Engineer: The binder covers a sheet of strands rich in alanine and serine, with acidic residues along one side, on the putative auto-transporter adhesin head GIN domain-containing protein from Saprospirales.

The target sequence is: MKMKKTWLLLLAIVALWNYSSAQNGRYIQGEGAVVTKTLKLDNFDEIGLAVVGEVHLSKGSTQKVTVKGQANIINNLKTEVEDGEWAIEFDQKARNYEKLIFEITVPDIEGLSIAGSGSIIGKDAFNGLDRLDIAIAGSGDVKFAGSARKVSVSIAGSGNVQVENLKTEDCKVDIAGNGDCSIEVTEALSVSIAGSGDVKYKGSPRLNTSIAGSGKVRRM

The starting design, a 94-residue minibinder, is: HEKKRLTIKELQKLIQMLVSVLKQIIQTGKDRGTSSEEDNARFVAEAVRLFNIIMFTDDPDEFREAVDKLEELFNGRAKLPSSDRLISELRAIG

This is the structural model for those sequences.
């Protein structure tokens, strides 16, 4: 009963979020040389990367976004910011394009997500964060440093989250699959793993673990 | 007709629910003696693969197929106490 209802609830939630009309199977392809463009966007503190690309994230008082890529592929990016989140995704399906490299400067960050195999790499420490949410679906990678009060890491797939240089008070880690996470936690760490994922941590937190499979949680 | 886009918080919540469901199914199989560690690894890999298709495909046919396969995958684990036991019981009947 509980298992059947939980699983039906998961399916219902997914169906609700993935309402979409039929689309043409047409793709655009990358054309021409790699250029650098500046994008003018509303202010954001959450980034969702859903294209083949790499985000280099820097701290600065004035938001700035540049992207290196083929011009027609850059022009295909959605530029809307909703509720402080920029979802980096295409208007039209794209394939066979040069990897996009984003240089993003923001004063603050509260959330990072990857859908697919992209990377988000923090170049600067972000200190004094109240909260940082990190979510990966696929094989993407996140590297980030600084300090935060609360951190939540969720991985579905084989993604890797390297936040051993992010000093965190309270952290929650949820992994489905073979993903890995490394973190520094001082007060409380809760880890939940379904599969073979590994979590390594620095510090002496109160530790709660729940593992189904061959995954491990160990002090580094 | 608006296309819904997942927020980071929504994606994170869905992943947390996936972890909870997979742990629950694996634990039930262990309690009943109905699954091996190798079976559980294959199960998790397939569930995660289907989950990622469901979350990010923009093809309605691929979406429906992945949902049907994920439902079938979960039903196969949740319904049967043991395939060896069931086969044995069926053979005993005749």
């Amino acid at each position: 009963m509980k298992m059947k209802k939980t699983w039906l609830l998961l399916l219902a939630i997914v169906a609700l979020w993935n309402y979409s009309s039929a689309q043409n199977g047409r793709y655009i392809q990358g054309e021409g040389a790699v250029v650098t463009k500046t994008l003018k966007l509303d202010n954001f503190d959450e980034i969702g990367l859903a294209v083949v690309g790499e985000v280099h994230l820097s701290k600065g008082s004035t938001q700035k976004v540049t992207v290196k890529g083929q011009a027609n592929i850059i022009n295909n990016l959605k530029t809307e910011v909703e509720d402080g989140e920029w979802a980096i995704e295409f208007d039209q399906k794209a394939r066979n394009y040069e990897k996009l490299i984003f240089e993003i400067t923001v004063p603050d960050i509260e959330g990072l997500s990857i859908a697919g195999s992209g990377s988000i790499i923090g170049k600067d420490a972000f200190n004094g964060l109240d909260r940082l949410d990190i979510a990966i679906a696929g094989s993407g990678d996140v590297k980030f440093a600084g300090s935060a009060r609360k951190v939540s890491v969720s991985i579905a797939g084989s993604g890797n989250v390297q936040v051993e240089n992010l000093k965190t008070e309270d952290c929650k880690v949820d992994i489905a699959g073979n993903g890995d996470c490394s973190i520094e936690v001082t007060e409380a760490l809760s880890v939940s793993i379904a599969g073979s994922g590994d979590v390594k941590y620095k510090g002496s937190p109160r530790l709660n673990t729940s593992i189904a499979g061959s995954g491990k949680v160990r002090r580094m | 007709h608006e296309k819904k886009r997942l927020t980071i918080k929504e994606l994170q919540k869905l992943i947390q629910m996936l972890v909870s469901v997979l742990k629950q199914i694996i634990q039930t199989g262990k309690d009943r003696g109905t699954s091996s560690e190798e079976d559980n690894a294959r199960f998790v890999a397939e569930a995660v693969r289907l989950f990622n298709i469901i979350m990010f495909t923009d093809d309605p046919d691929e979406f429906r197929e992945a949902v049907d396969k994920l439902e079938e995958l979960f039903n196969g684990r949740a319904k049967l106490p043991s395939s060896d036991r069931l086969i044995s019981e069926l053979r005993a009947i005749g």

How do they meet?

Analyst: The binder's first helix lies across the strands, from I8 on target S113 to I26 on target A212, and its second helix covers neighbouring alanines. All structures and binding effects here are computed, so they are plausible estimates rather than measurements.

Engineer: Evaluate L22→F: better binder, worse binder, or equivalent?

Analyst: Equivalent, by prediction. In the first helix, L22 rests on target A194. The larger ring also reaches target A176, but binder L18 loses its contact there, suggesting that packing is merely redistributed. The starting design remains the current lead.

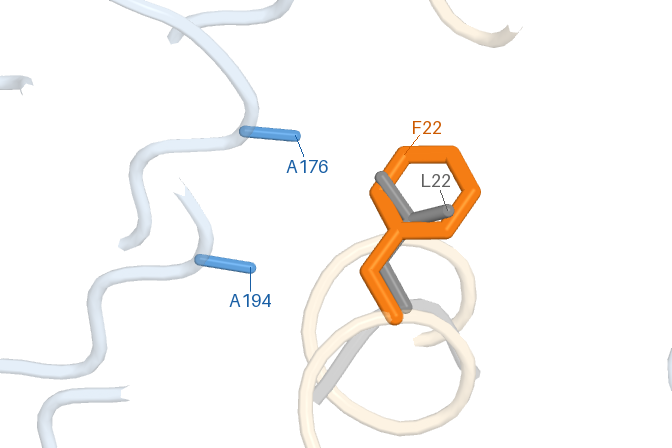
L22→F beside target A176 and A194, with the old side chain gray, the new one orange and target residues blue. Throughout, dashed lines are the polar contacts of just the one model drawn; the text counts only contacts that most of the models share.

Engineer: What is the expected affinity change for the R5→K mutant?

Analyst: None to speak of. This loop arginine lies against target A87 and E89. Lysine keeps the alanine contact and forms a salt bridge with target E85, so either positive side chain seems to suit this acidic patch. R5 stays.

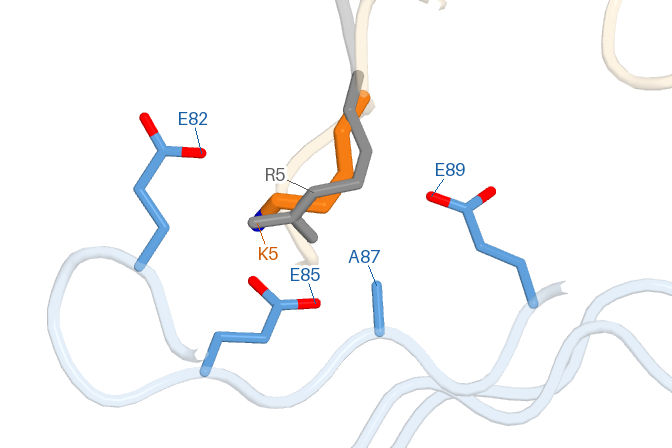
R5→K near target E82, E85, A87 and E89.

Engineer: Should T28→M go into the affinity-maturation round?

Analyst: It is optional, as predicted binding seems unaffected. T28, in the first helix, has no steady target contact, and methionine only grazes target M3. The change is left out.

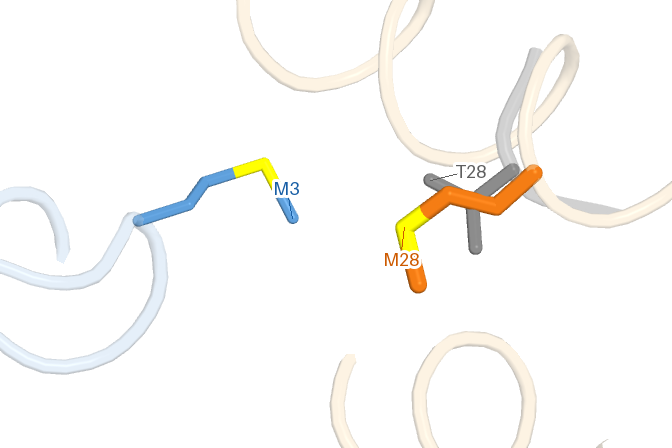
T28→M near target M3.

Engineer: Does Q16→K strengthen binding?

Analyst: No, modelled binding stays about the same. From the first helix, both side chains lean on target D174. Despite the opposite charges, lysine forms no salt bridge there, and Q16 stays.

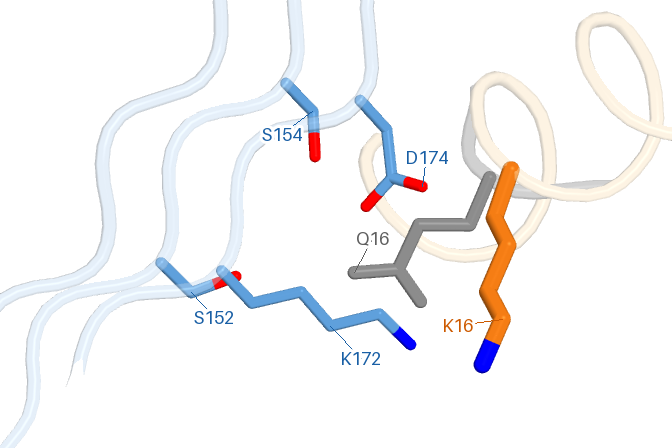
Q16→K with target S152, S154, K172 and D174.

Engineer: Is V19→F with F51→V an improvement or a regression over the current lead?

Analyst: Neither; it is predicted to perform on par. In the first helix, F19 leaves target D174, I175 and A176 for I193 and A194. In the second, the smaller V51 loses target A156. The binder shifts, and its K23 loses a hydrogen bond to target S192. Gains and losses may cancel, and neither change is kept.

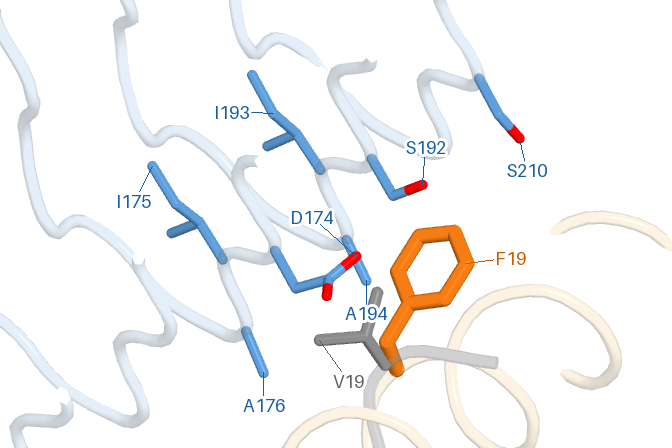
V19→F among target D174, A176, S192 and A194.

Engineer: What happens to binding when the binder carries K9→R?

Analyst: It is predicted to improve. K9, in the first helix, forms a salt bridge with target E46. Arginine keeps that and also pairs with target D133, probably because its broad charged group can span the neighbouring acids. This becomes the current lead.

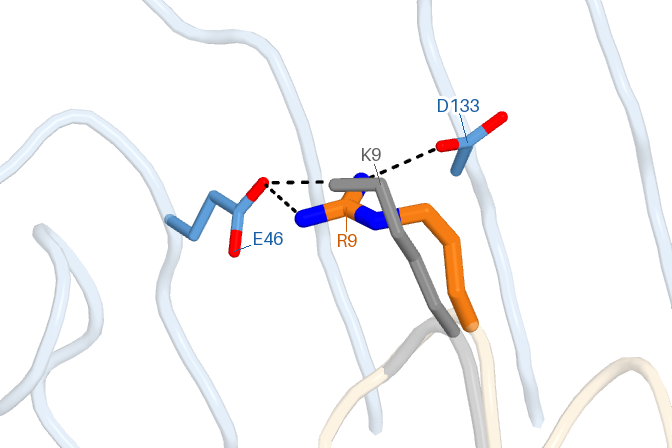
K9→R with target E46 and D133.

Engineer: Evaluate K23→R: better, worse, or equivalent?

Analyst: A better binder, as modelled. Further along the same helix, arginine gives up lysine's hydrogen bonds to target S192 and S210 and lies across I193, A194, S210 and A212. Binder E37 gains a hydrogen bond to target S214, and binder V44 meets target A194. The benefit may come from this wider fit. R23 joins R9 in the current lead.

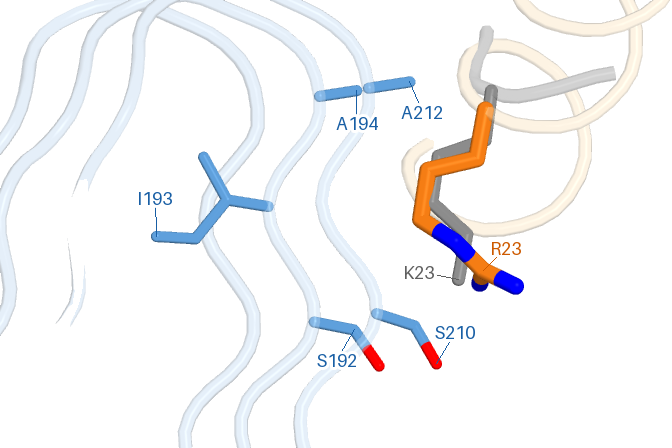
K23→R with target S192, I193, A194, S210 and A212.

Engineer: What affinity change is expected for H1→Q?

Analyst: Essentially none. The binder's first residue trades backbone hydrogen bonds with target S21 for contact with target Y19 and S20. These lie outside the main site, which may be why it matters little. H1 stays.

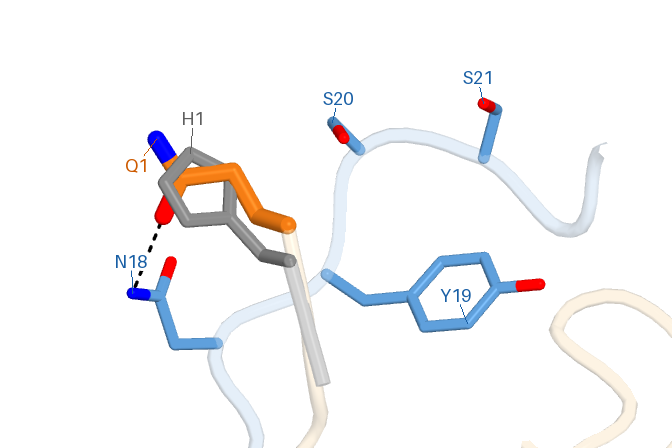
H1→Q near target Y19, S20 and S21.

Engineer: Should V21→E and N40→D go into the maturation round together?

Analyst: Yes; they seem to boost predicted binding. V21, in the first helix, touches target K5 and T6, whereas glutamate has no steady partner. Position 40, in the second helix, has none before or after. The binder shifts and sheds other contacts near the target's N-terminus. The contacts do not explain the gain, and neither change can be credited alone. Both enter the current lead.

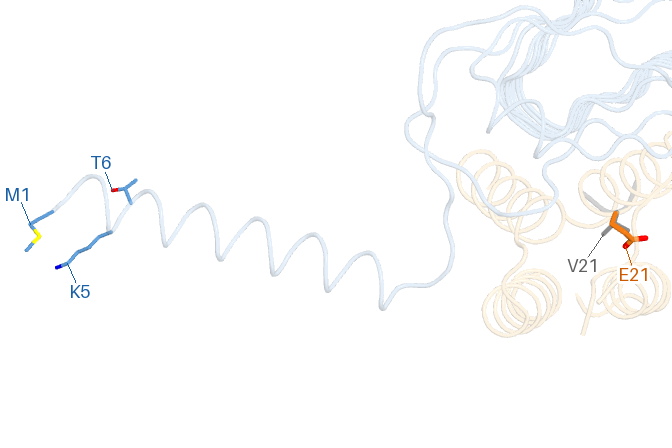
V21→E near target M1, K5 and T6.

Engineer: Does R9→K with N52→E strengthen binding?

Analyst: No, computed binding is about the same. Lysine pairs with target D133 but loses E46. In the second helix, glutamate drops asparagine's hydrogen bond to the backbone of target A156 and only brushes that area. A new salt bridge from binder R5 to target E89 may compensate. Neither change is kept.

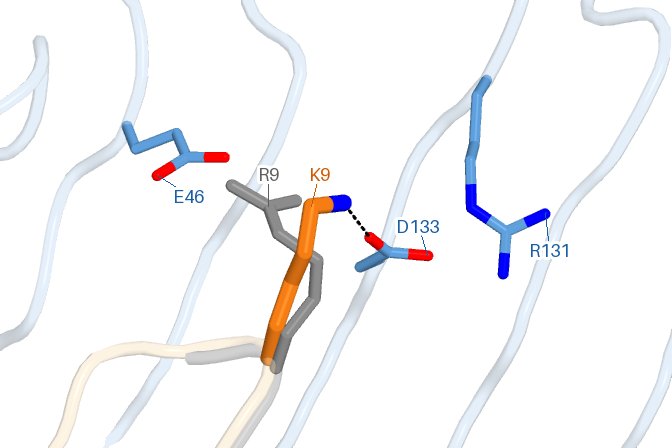
R9→K with target E46, R131 and D133.

Engineer: Is Q16→K with F56→L an improvement or a regression?

Analyst: Neither, in the predictions. K16 stays against target D174 and adds a hydrogen bond to target S152. In the second helix, leucine covers target A115 and G116 but lacks phenylalanine's reach to A137. A smaller hydrophobic residue seems tolerable in this pairing, and the current lead stands.

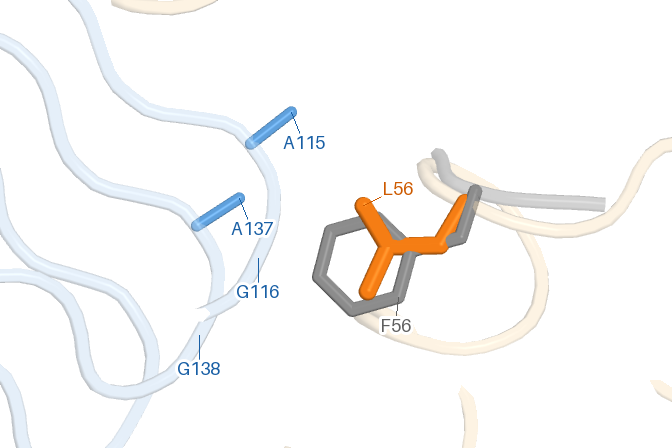
F56→L with target A115, G116 and A137.

Engineer: What happens to binding with R9→H and V19→R?

Analyst: It is expected to deteriorate. Histidine replaces the salt bridges to target E46 and D133 with a hydrogen bond to D133. R19 gains a salt bridge to target D174 and spreads onto A194, while binder R23 loses target I193, A194 and S210. The arginines may crowd each other, but either change could be responsible. Both are dropped.

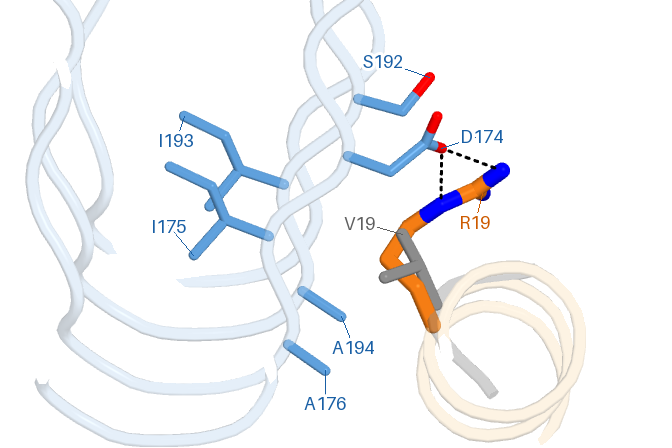
V19→R among target D174, A176, I193 and A194.

Engineer: Evaluate Q16→N against the current lead.

Analyst: Equivalent in predicted binding. The shorter amide still touches target D174 and adds a hydrogen bond to target S154. Binder R9 and Q12 both lose target D133, perhaps offsetting that. Q16 is retained.

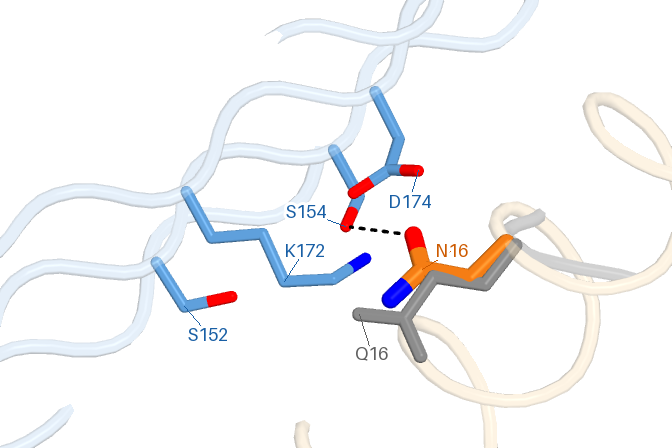
Q16→N with target S152, S154 and D174.

Engineer: What is the expected affinity change for R9→D with F56→I?

Analyst: None to speak of. Aspartate gives up the salt bridges and puts negative charge beside target E46 and D133, while isoleucine loses target A137. That looks costly, but binder N52 picks up target A137 and a hydrogen bond to the backbone of target G138, which may make up the difference. Neither change carries forward.

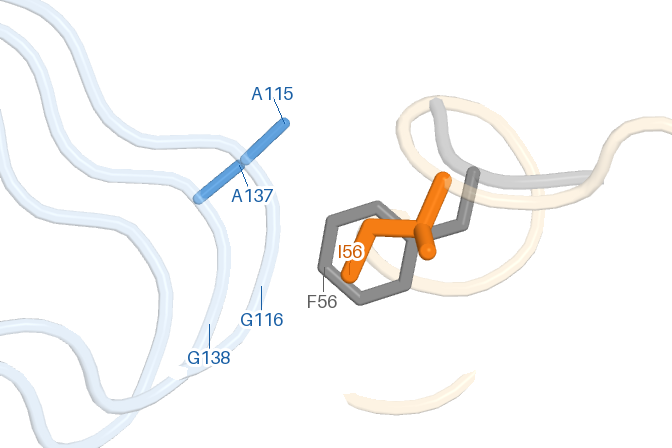
F56→I with target A115, G116, A137 and G138.

Engineer: Should I8→L go into the maturation round?

Analyst: Optional; modelled binding seems unaffected. Early in the first helix, leucine still sits on target G111, L112 and S113. It loses target E46, and its backbone hydrogen-bonds to target E85. Binder Q12 loses hydrogen bonds to target I134, S152 and S154 without an evident net cost. I8 stays.

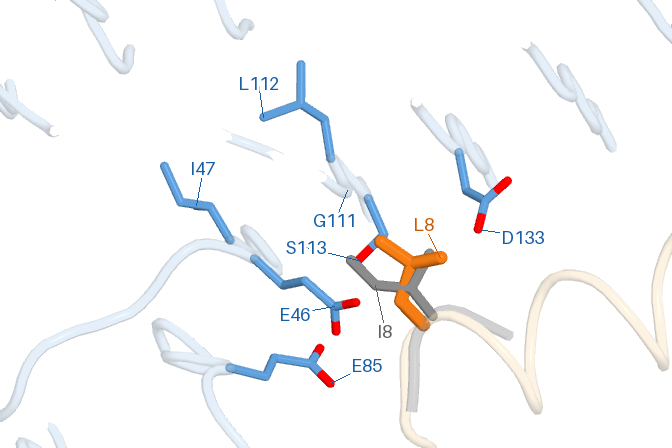
I8→L with target E46, E85, G111, L112 and S113.

Engineer: Does R23→Y strengthen binding?

Analyst: No, it is predicted to stay about the same. Tyrosine lies on target S210, I211 and A212, giving up I193, A194 and the hydrogen bond to S210 that arginine makes in the current lead. A flat ring appears to be an adequate cover here, but R23 stays.

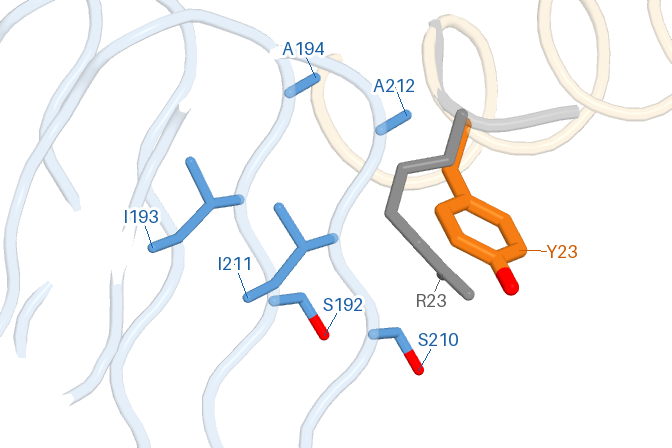
R23→Y with target I193, A194, S210, I211 and A212.

Engineer: Is I8→L with R23→K an improvement or a regression?

Analyst: Neither; predicted binding is on par. Leucine behaves as it does alone, with the same losses at binder Q12. Lysine leaves target A194 but hydrogen-bonds to target S192 and S210. Arginine's earlier advantage may therefore depend on the surrounding sequence. The current lead is unchanged.

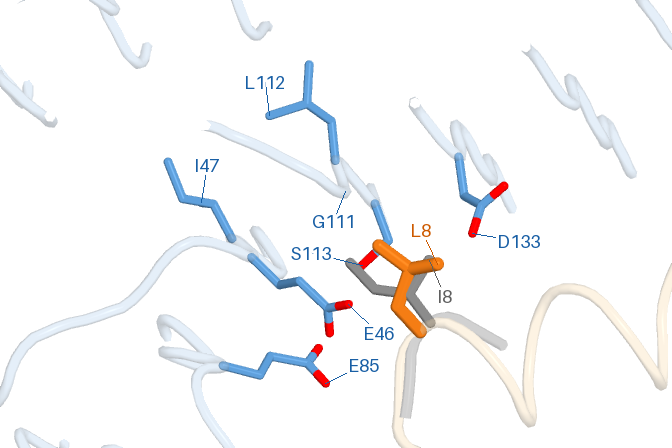
I8→L beside target E85, G111, L112 and S113.

Engineer: What happens to binding when the binder carries L22→Y and I26→R?

Analyst: Predicted binding deteriorates sharply. Y22 keeps target A194 and extends to A212, which R26 also touches. The binder shifts, its Q12 loses a hydrogen bond to target S154, and its R5 swaps target E82 for E89. Larger, more polar side chains probably fit poorly over these alanines, although their separate effects are unknown. Neither is kept.

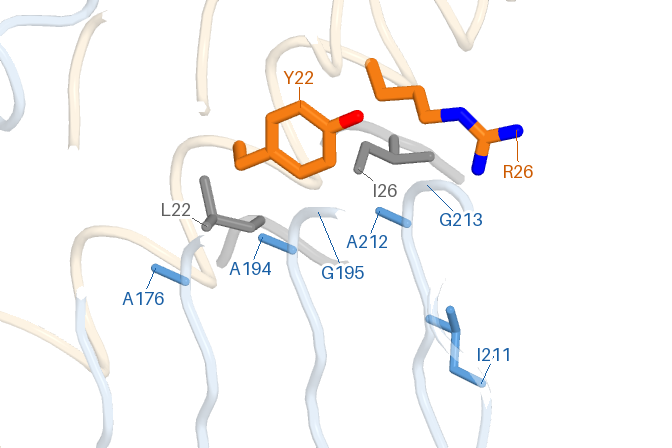
L22→Y and I26→R near target A176, A194 and A212.

Engineer: Which design comes out best overall?

Analyst: The one carrying K9→R, V21→E, K23→R and N40→D, which is predicted to bind far better than the start.

Its sequence is: HEKKRLTIRELQKLIQMLVSELRQIIQTGKDRGTSSEEDDARFVAEAVRLFNIIMFTDDPDEFREAVDKLEELFNGRAKLPSSDRLISELRAIG

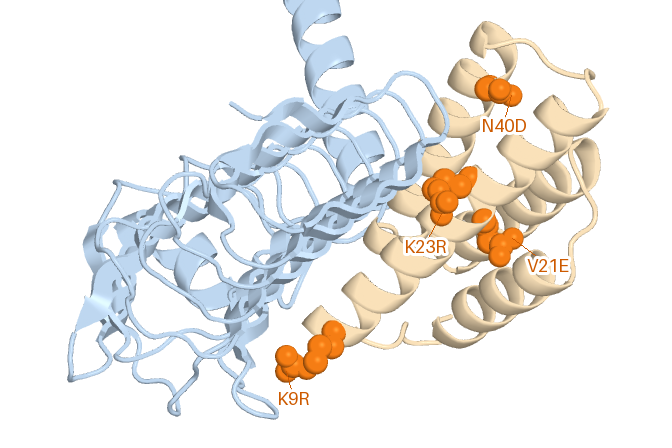
The final complex, with the target pale blue, the binder pale orange and side chains that differ from the start as orange spheres.

Engineer: What does this target want from a binder?

Analyst: The predictions favor hydrophobic cover for its small surface residues. Binder I8, L11, I15, L18, V19, L22 and I26 supply it from the first helix, and V44, V48, F51, M55 and F56 from the second. Several hydrophobic swaps are tolerated, but none brings a gain. Amides at binder Q12 and N52 add hydrogen bonds to the target backbone, though mutants that lose them can stay level.

They also favor arginine at binder position 9, facing target E46 and D133, and at 23, lying over target I193 and S210. Neither appears indispensable, since some replacements hold level. Binder E21 and D40 are favored as a pair, without steady contacts of their own.

The combinations to avoid, by prediction, are histidine at 9 with arginine at 19 and, above all, tyrosine at 22 with arginine at 26. Both put a long charged side chain where a compact hydrophobic one covers the target's alanines.